# Exploring side-chain swaps in a nanobody against a VapC toxin

The target is a type II toxin-antitoxin system VapC family toxin from Methanomicrobium sp.

Target sequence: MIIFDTNFLIDLTSRNKKVHERALKKYIELSTSGEILSTTFVSILELYKGAYRLTNTKAAIDLIYWITDLFVVIDFSDKYYDAYGQLSAQLKKIGLPVGKFDELIIAMAIINEAKIVTNDEGFQKVHRLNTYRNLELMTY

Starting nanobody, numbered sequentially along the chain: QVQLVESGGGLVQAGGSLRLSCAASGSRFRFNVYGWYRQAPGKQRELVAAIFGDGPSLYADSVKGRFTLSRDNAKNTVYLQMNSLKPEDTAVYYCNVRKKQSYWGQGTQVTVSS

A model of the two together, with the target as the first chain:
Amino acid sequence: MIIFDTNFLIDLTSRNKKVHERALKKYIELSTSGEILSTTFVSILELYKGAYRLTNTKAAIDLIYWITDLFVVIDFSDKYYDAYGQLSAQLKKIGLPVGKFDELIIAMAIINEAKIVTNDEGFQKVHRLNTYRNLELMTY
Amino acid sequence: QVQLVESGGGLVQAGGSLRLSCAASGSRFRFNVYGWYRQAPGKQRELVAAIFGDGPSLYADSVKGRFTLSRDNAKNTVYLQMNSLKPEDTAVYYCNVRKKQSYWGQGTQVTVSS
Repeated sequence: MIIFDTNFLIDLTSRNKKVHERALKKYIELSTSGEILSTTFVSILELYKGAYRLTNTKAAIDLIYWITDLFVVIDFSDKYYDAYGQLSAQLKKIGLPVGKFDELIIAMAIINEAKIVTNDEGFQKVHRLNTYRNLELMTY
Repeated sequence: QVQLVESGGGLVQAGGSLRLSCAASGSRFRFNVYGWYRQAPGKQRELVAAIFGDGPSLYADSVKGRFTLSRDNAKNTVYLQMNSLKPEDTAVYYCNVRKKQSYWGQGTQVTVSS
């Protein structure tokens, strides 16, 4: 299973040709891997939050529909509670701010044994922690 | 279920042109990603061209400027216009459409003679 982070989804729907093509290239590369291509409900919430800050809200929501039609959206479950609590507490203890939504995405990836597609340095720093070494990251 | 039928392949001399067609049928005709792939004997299948939504088309470097991907929503068909064909373009060409799942055609042979 592969989880695409929020910034990847933004880049995939970007009006900037270079940003869009870089994301689309990575999506196409992974689409032949046989892996389930997914994102989280957390990322969908972040996209909706962003959409309502735009003057053309309808166009932004239509792009979110393109995303939810393309990816398997992983819903919330109580199986993530413990992983989230442990991760969030450890990040606070070491002073590594990742953001609440990013903490949720990482916790969901850990439980699903998923690979994460991301360019975020915060995710890289979590991966270097001894407890989370098994978390596989891919840049684009 | 989605069924894809490729057509328009054949034998053509170098420098010539072909237009491949891929007709999609089923209960849902709109897909988020449309693409063409090719596979030459003894080689891995490679991307030729793809499009996501209304965005710009992505092309393999080897075909940029020679190949054009297009779509006719009314006919539920995608096309690959192939110009200035070279012997190295010889392959089986496969249509691919995607939502959460990928759907593949059976392939159409393109042979470019020198």

All structures and outcomes here are computed predictions, not laboratory measurements.

## 1. L58D

Problem: What is the net effect on binding when the starting nanobody, our baseline, takes the swap L58D?

Solution: A large predicted loss. Binder L58, in CDR2, rests against target L24 and K25, whereas the mutant cannot be placed confidently. A short, charged aspartate probably suits those side chains' hydrocarbon portions poorly.

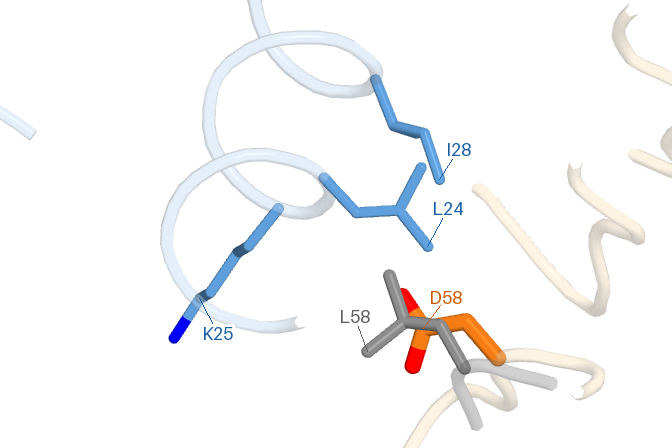
L58D near target L24, K25 and I28, with the old side chain gray, the new one orange and target residues blue. Only one of the repeated predictions is pictured each time, with dashes for its possible hydrogen bonds; a bond that most other predictions lack is treated as absent in the text.

## 2. F52L/S57H

Problem: In which direction does F52L/S57H push binding?

Solution: Predicted binding hardly moves, so the baseline stays. In CDR2, leucine keeps phenylalanine's contacts with target L12, H20, L24 and L70 but loses T13 and W66. Binder V33 gains target L24 and I28, perhaps compensating. Position 57 only grazes target E21 either way.

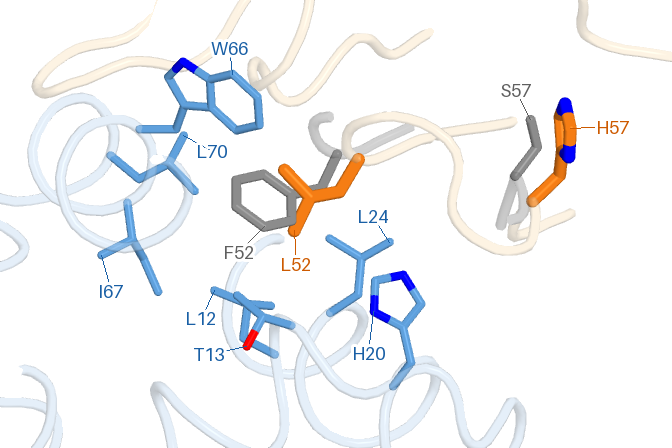
F52L/S57H with target residues including L12, H20, L24, W66 and L70.

## 3. F52L/L58G

Problem: A colleague thinks F52L/L58G binds more poorly than the baseline. Is that so?

Solution: Yes, predicted binding is far weaker, and no reliable placement emerges. Since F52L is tolerated in mutant 2, suspicion falls on glycine, which leaves no side chain to cover target L24 and K25.

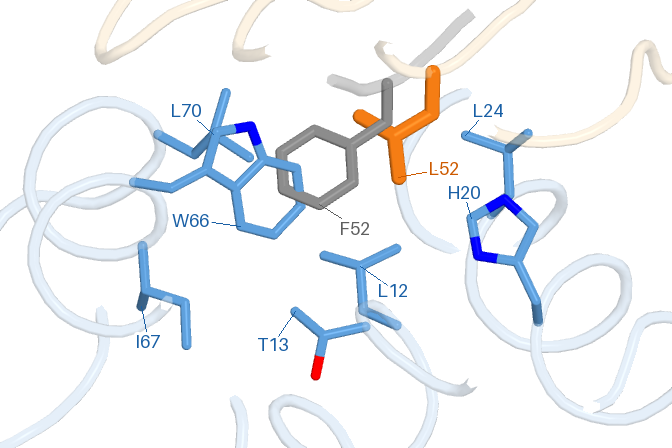
F52L with target residues including L12, H20, L24, W66 and L70.

## 4. N32R/R98L

Problem: What is the net effect of N32R/R98L?

Solution: A predicted loss. In CDR3, position 98 trades a hydrogen bond to target Y27 and packing against Y27 and S31 for contact with I28. Position 32, in CDR1, still only brushes target W66 and D69. The nanobody shifts, and neither swap can be blamed alone.

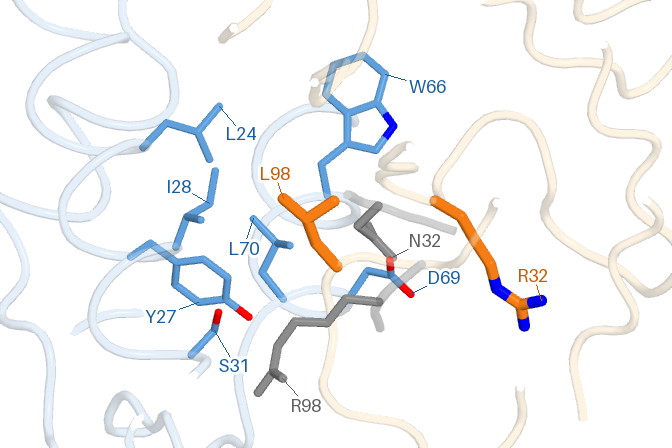
N32R/R98L near target Y27, I28, S31, W66 and D69.

## 5. V33I/L58F

Problem: Which way does V33I/L58F move binding?

Solution: Sharply downward in the prediction, leaving no dependable bound arrangement. In the baseline, binder V33 meets target L70, and binder L58 meets target L24 and K25. Both swaps add bulk, so either might crowd these helices.

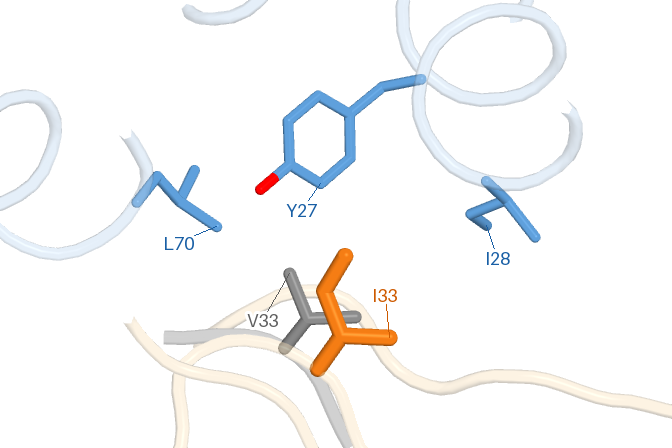
V33I near target Y27, I28 and L70.

## 6. G55L

Problem: Does G55L weaken binding, as a colleague suspects?

Solution: No, predicted binding is much stronger, and this becomes the baseline. The CDR2 glycine scarcely reaches target H20, while leucine lies against T13, R15 and H20, plausibly covering unused surface. Binder D54 also gains a salt bridge to target R15, although binder R30 leaves target W66.

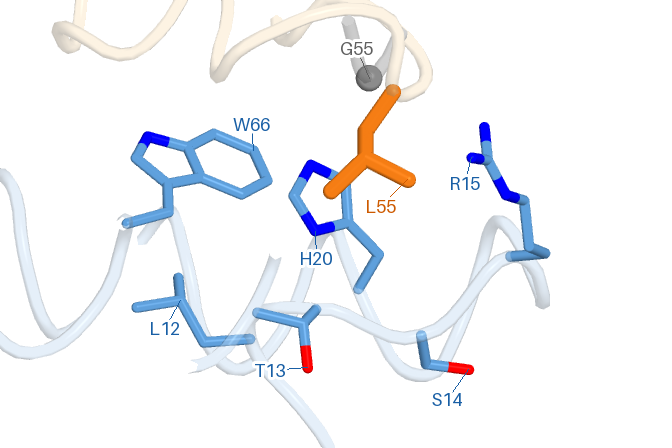
G55L near target T13, R15, H20 and W66.

## 7. Y34M

Problem: What net change comes from adding Y34M to the G55L baseline?

Solution: A predicted gain, and the swap is carried forward. Neither side chain at this CDR1 position touches the target consistently, so contacts do not explain the improvement.

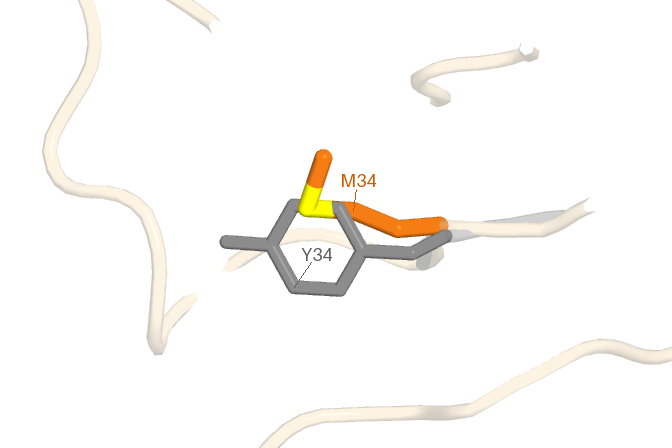
Y34M, with no target residue close enough to draw.

## 8. L55T

Problem: In which direction does L55T push binding?

Solution: Downward, as modelled. In this baseline, leucine touches target T13, R15, H20 and W66. Threonine keeps only H20, adding a hydrogen bond to it, and binder D54 loses its salt bridge to target R15. The polar bond apparently cannot replace leucine's broader packing.

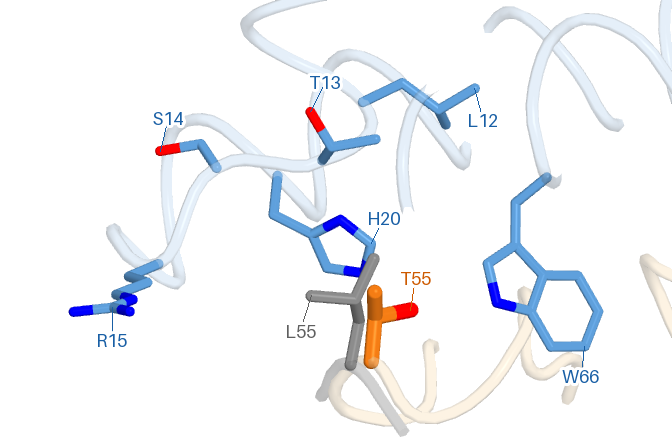
L55T near target T13, R15, H20 and W66.

## 9. R30E/A50R

Problem: A colleague expects R30E/A50R to bind less well. Does the prediction agree?

Solution: Yes, by a wide margin. Position 30 has no lasting target contact before or after. In CDR2, A50 skims target L24 and I28, while arginine presses against I28. A bulky, charged residue may suit this hydrophobic patch poorly, though neither swap is tested alone.

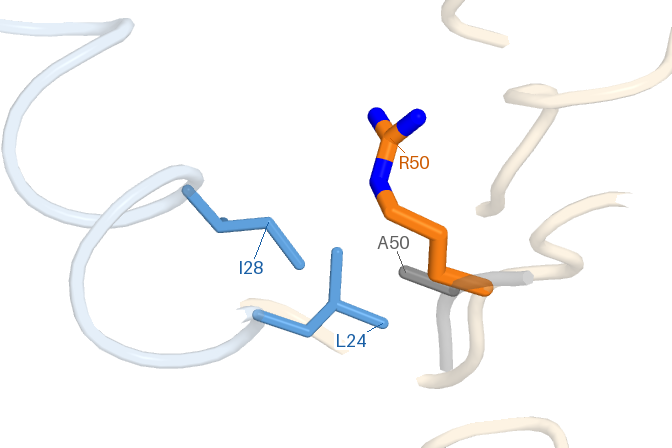
A50R near target L24 and I28.

## 10. L55I

Problem: What is the net effect of L55I?

Solution: A large predicted loss. Isoleucine retains target T13 and H20 but misses R15 and W66, and binder P56 loses its backbone hydrogen bond to target H20. Both isoleucine and threonine branch next to the backbone, suggesting that shape matters here beyond hydrophobicity.

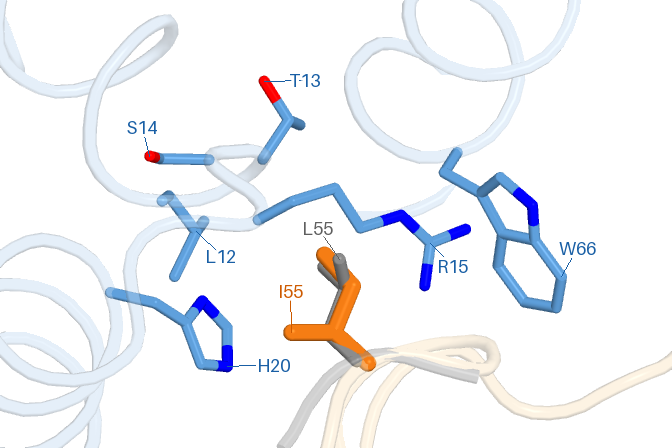
L55I near target T13, R15, H20 and W66.

## 11. R30I/N32P

Problem: Which way does R30I/N32P move binding?

Solution: Upward in the prediction, and both swaps join the baseline. Two CDR1 positions that lacked steady contacts now engage: I30 meets target W66, and P32 meets target W66, D69 and L70. Binder F52 adds target L24 and I67, although contacts with target R15 are lost. Nonpolar side chains plausibly suit the tryptophan, and proline may steady the loop, but their contributions cannot be separated.

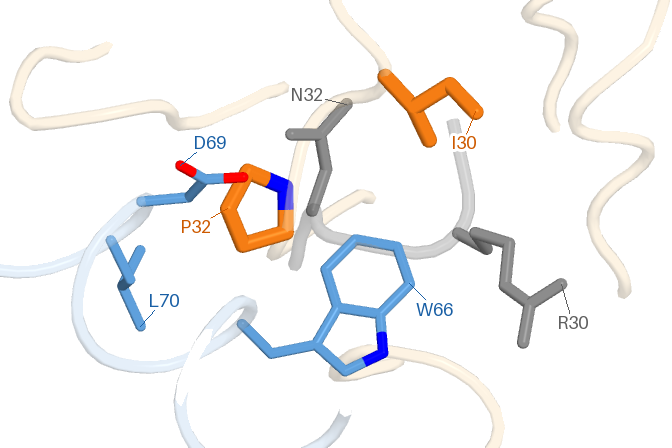
R30I/N32P near target W66, D69 and L70.

## 12. F31I/K100G

Problem: Is F31I/K100G a poorer binder than the new baseline, as a colleague believes?

Solution: Yes, it is predicted to be weaker. Binder K100, in CDR3, hydrogen-bonds to the backbone of target T68, L70 and F71 and leans on V72. Glycine offers only a backbone bond to target D69. Losing lysine's reach may matter, though position 31 also loses its faint contact with target W66.

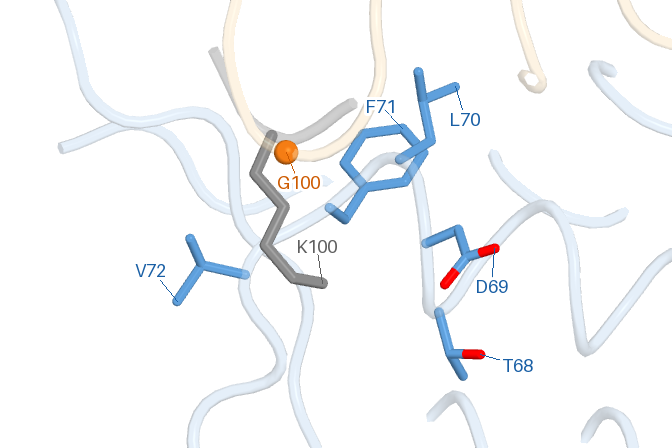
K100G near target T68, D69, L70, F71 and V72.

## 13. P32L/L55F

Problem: What net change does P32L/L55F bring?

Solution: A large computed loss. Position 55 expands from target T13 and H20 to include S14, R15, L63 and W66, while position 32 keeps only a glancing contact with target L70. Binder F52 loses target L24 and I67, so the added bulk may unseat neighbouring residues.

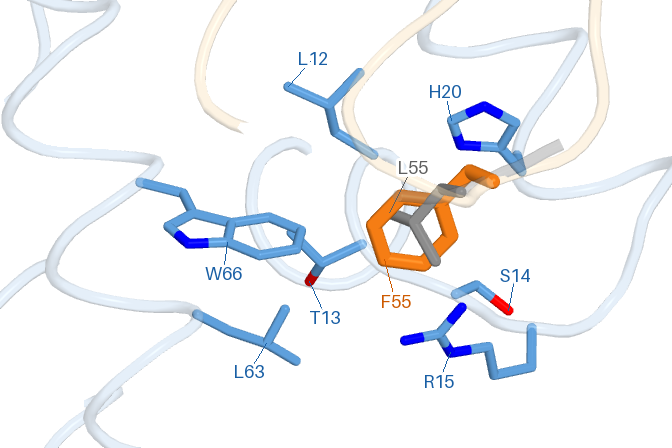
L55F near target T13, S14, R15, H20, L63 and W66.

## 14. R98P

Problem: In which direction does R98P push binding?

Solution: Steeply downward, as modelled. Arginine packs against and hydrogen-bonds to target Y27 and S31. Proline keeps only Y27, bonding through the backbone, and binder K100 loses its bond to target T68. Proline's rigid ring may distort CDR3.

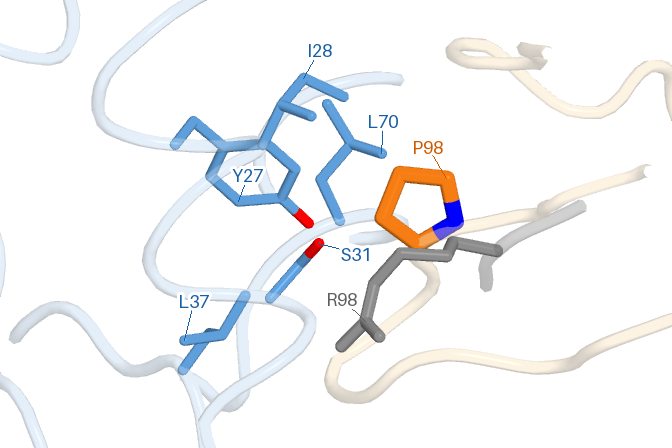
R98P near target Y27, I28, S31, L37 and L70.

## 15. R98S

Problem: A colleague thinks R98S weakens binding. Does it?

Solution: No, predicted binding is comparable, and the baseline stays. Serine gives up arginine's hydrogen bonds and merely brushes target Y27 and L70, while binder V33 and K100 gain packing. Arginine thus seems replaceable, which points to backbone restriction as proline's problem.

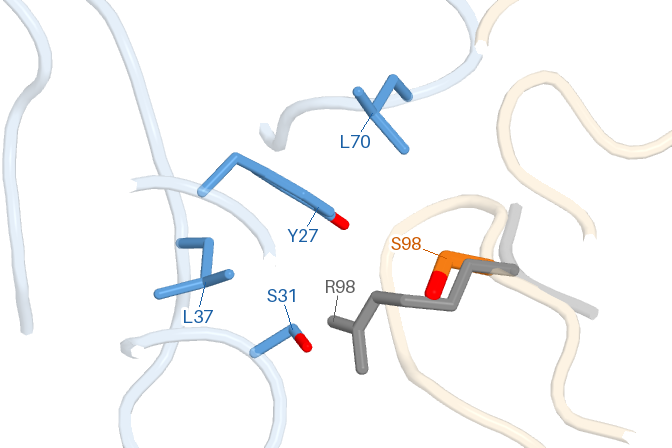
R98S near target Y27, S31, L37 and L70.

## 16. P32L

Problem: What is the net effect of P32L alone?

Solution: A predicted loss. Leucine retains target W66, D69 and L70, but binder I30 loses target W66 and binder F52 loses target I67. Proline may therefore help position other residues. The drop is milder than in mutant 13, suggesting that L55F adds harm there.

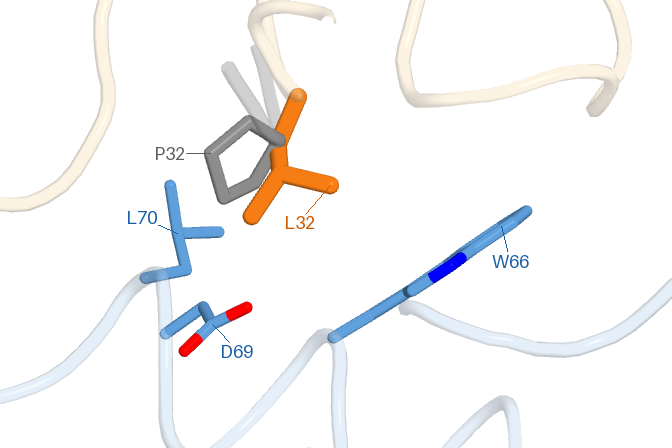
P32L near target W66, D69 and L70.

## What this target wants from a binder

The best design carries R30I/N32P/Y34M/G55L and is predicted to bind far better than the start, with a confidently modelled interface.

Final sequence: QVQLVESGGGLVQAGGSLRLSCAASGSRFIFPVMGWYRQAPGKQRELVAAIFGDLPSLYADSVKGRFTLSRDNAKNTVYLQMNSLKPEDTAVYYCNVRKKQSYWGQGTQVTVSS

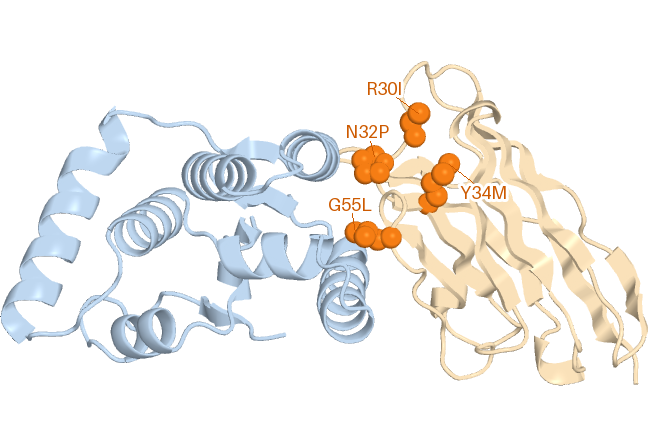
The final complex, with the target pale blue, the binder pale orange and side chains that differ from the start as orange spheres.

The predictions favor a hydrophobic CDR2 against the target's helices. Binder F52 sits centrally, reaching target L12, L24, W66 and L70 among others, though leucine appears tolerable there. Leucine is preferred at 55, against target T13 and H20, and at 58, against target L24 and K25. Binder L47 and the small A50 cover target I28.

In CDR1, they favor isoleucine at 30 with proline at 32 beside target W66, and methionine at 34 despite its lack of steady contact. CDR3 supplies polar links: K99 pairs with target D69, K100 bonds to the target backbone, and position 98 accepts arginine or serine.

The predictions argue against aspartate at 58, threonine or isoleucine at 55, leucine at 32 and proline at 98. With less certainty, because the swaps come in pairs, they also discourage glycine or phenylalanine at 58, phenylalanine at 55, arginine at 50 and glycine at 100.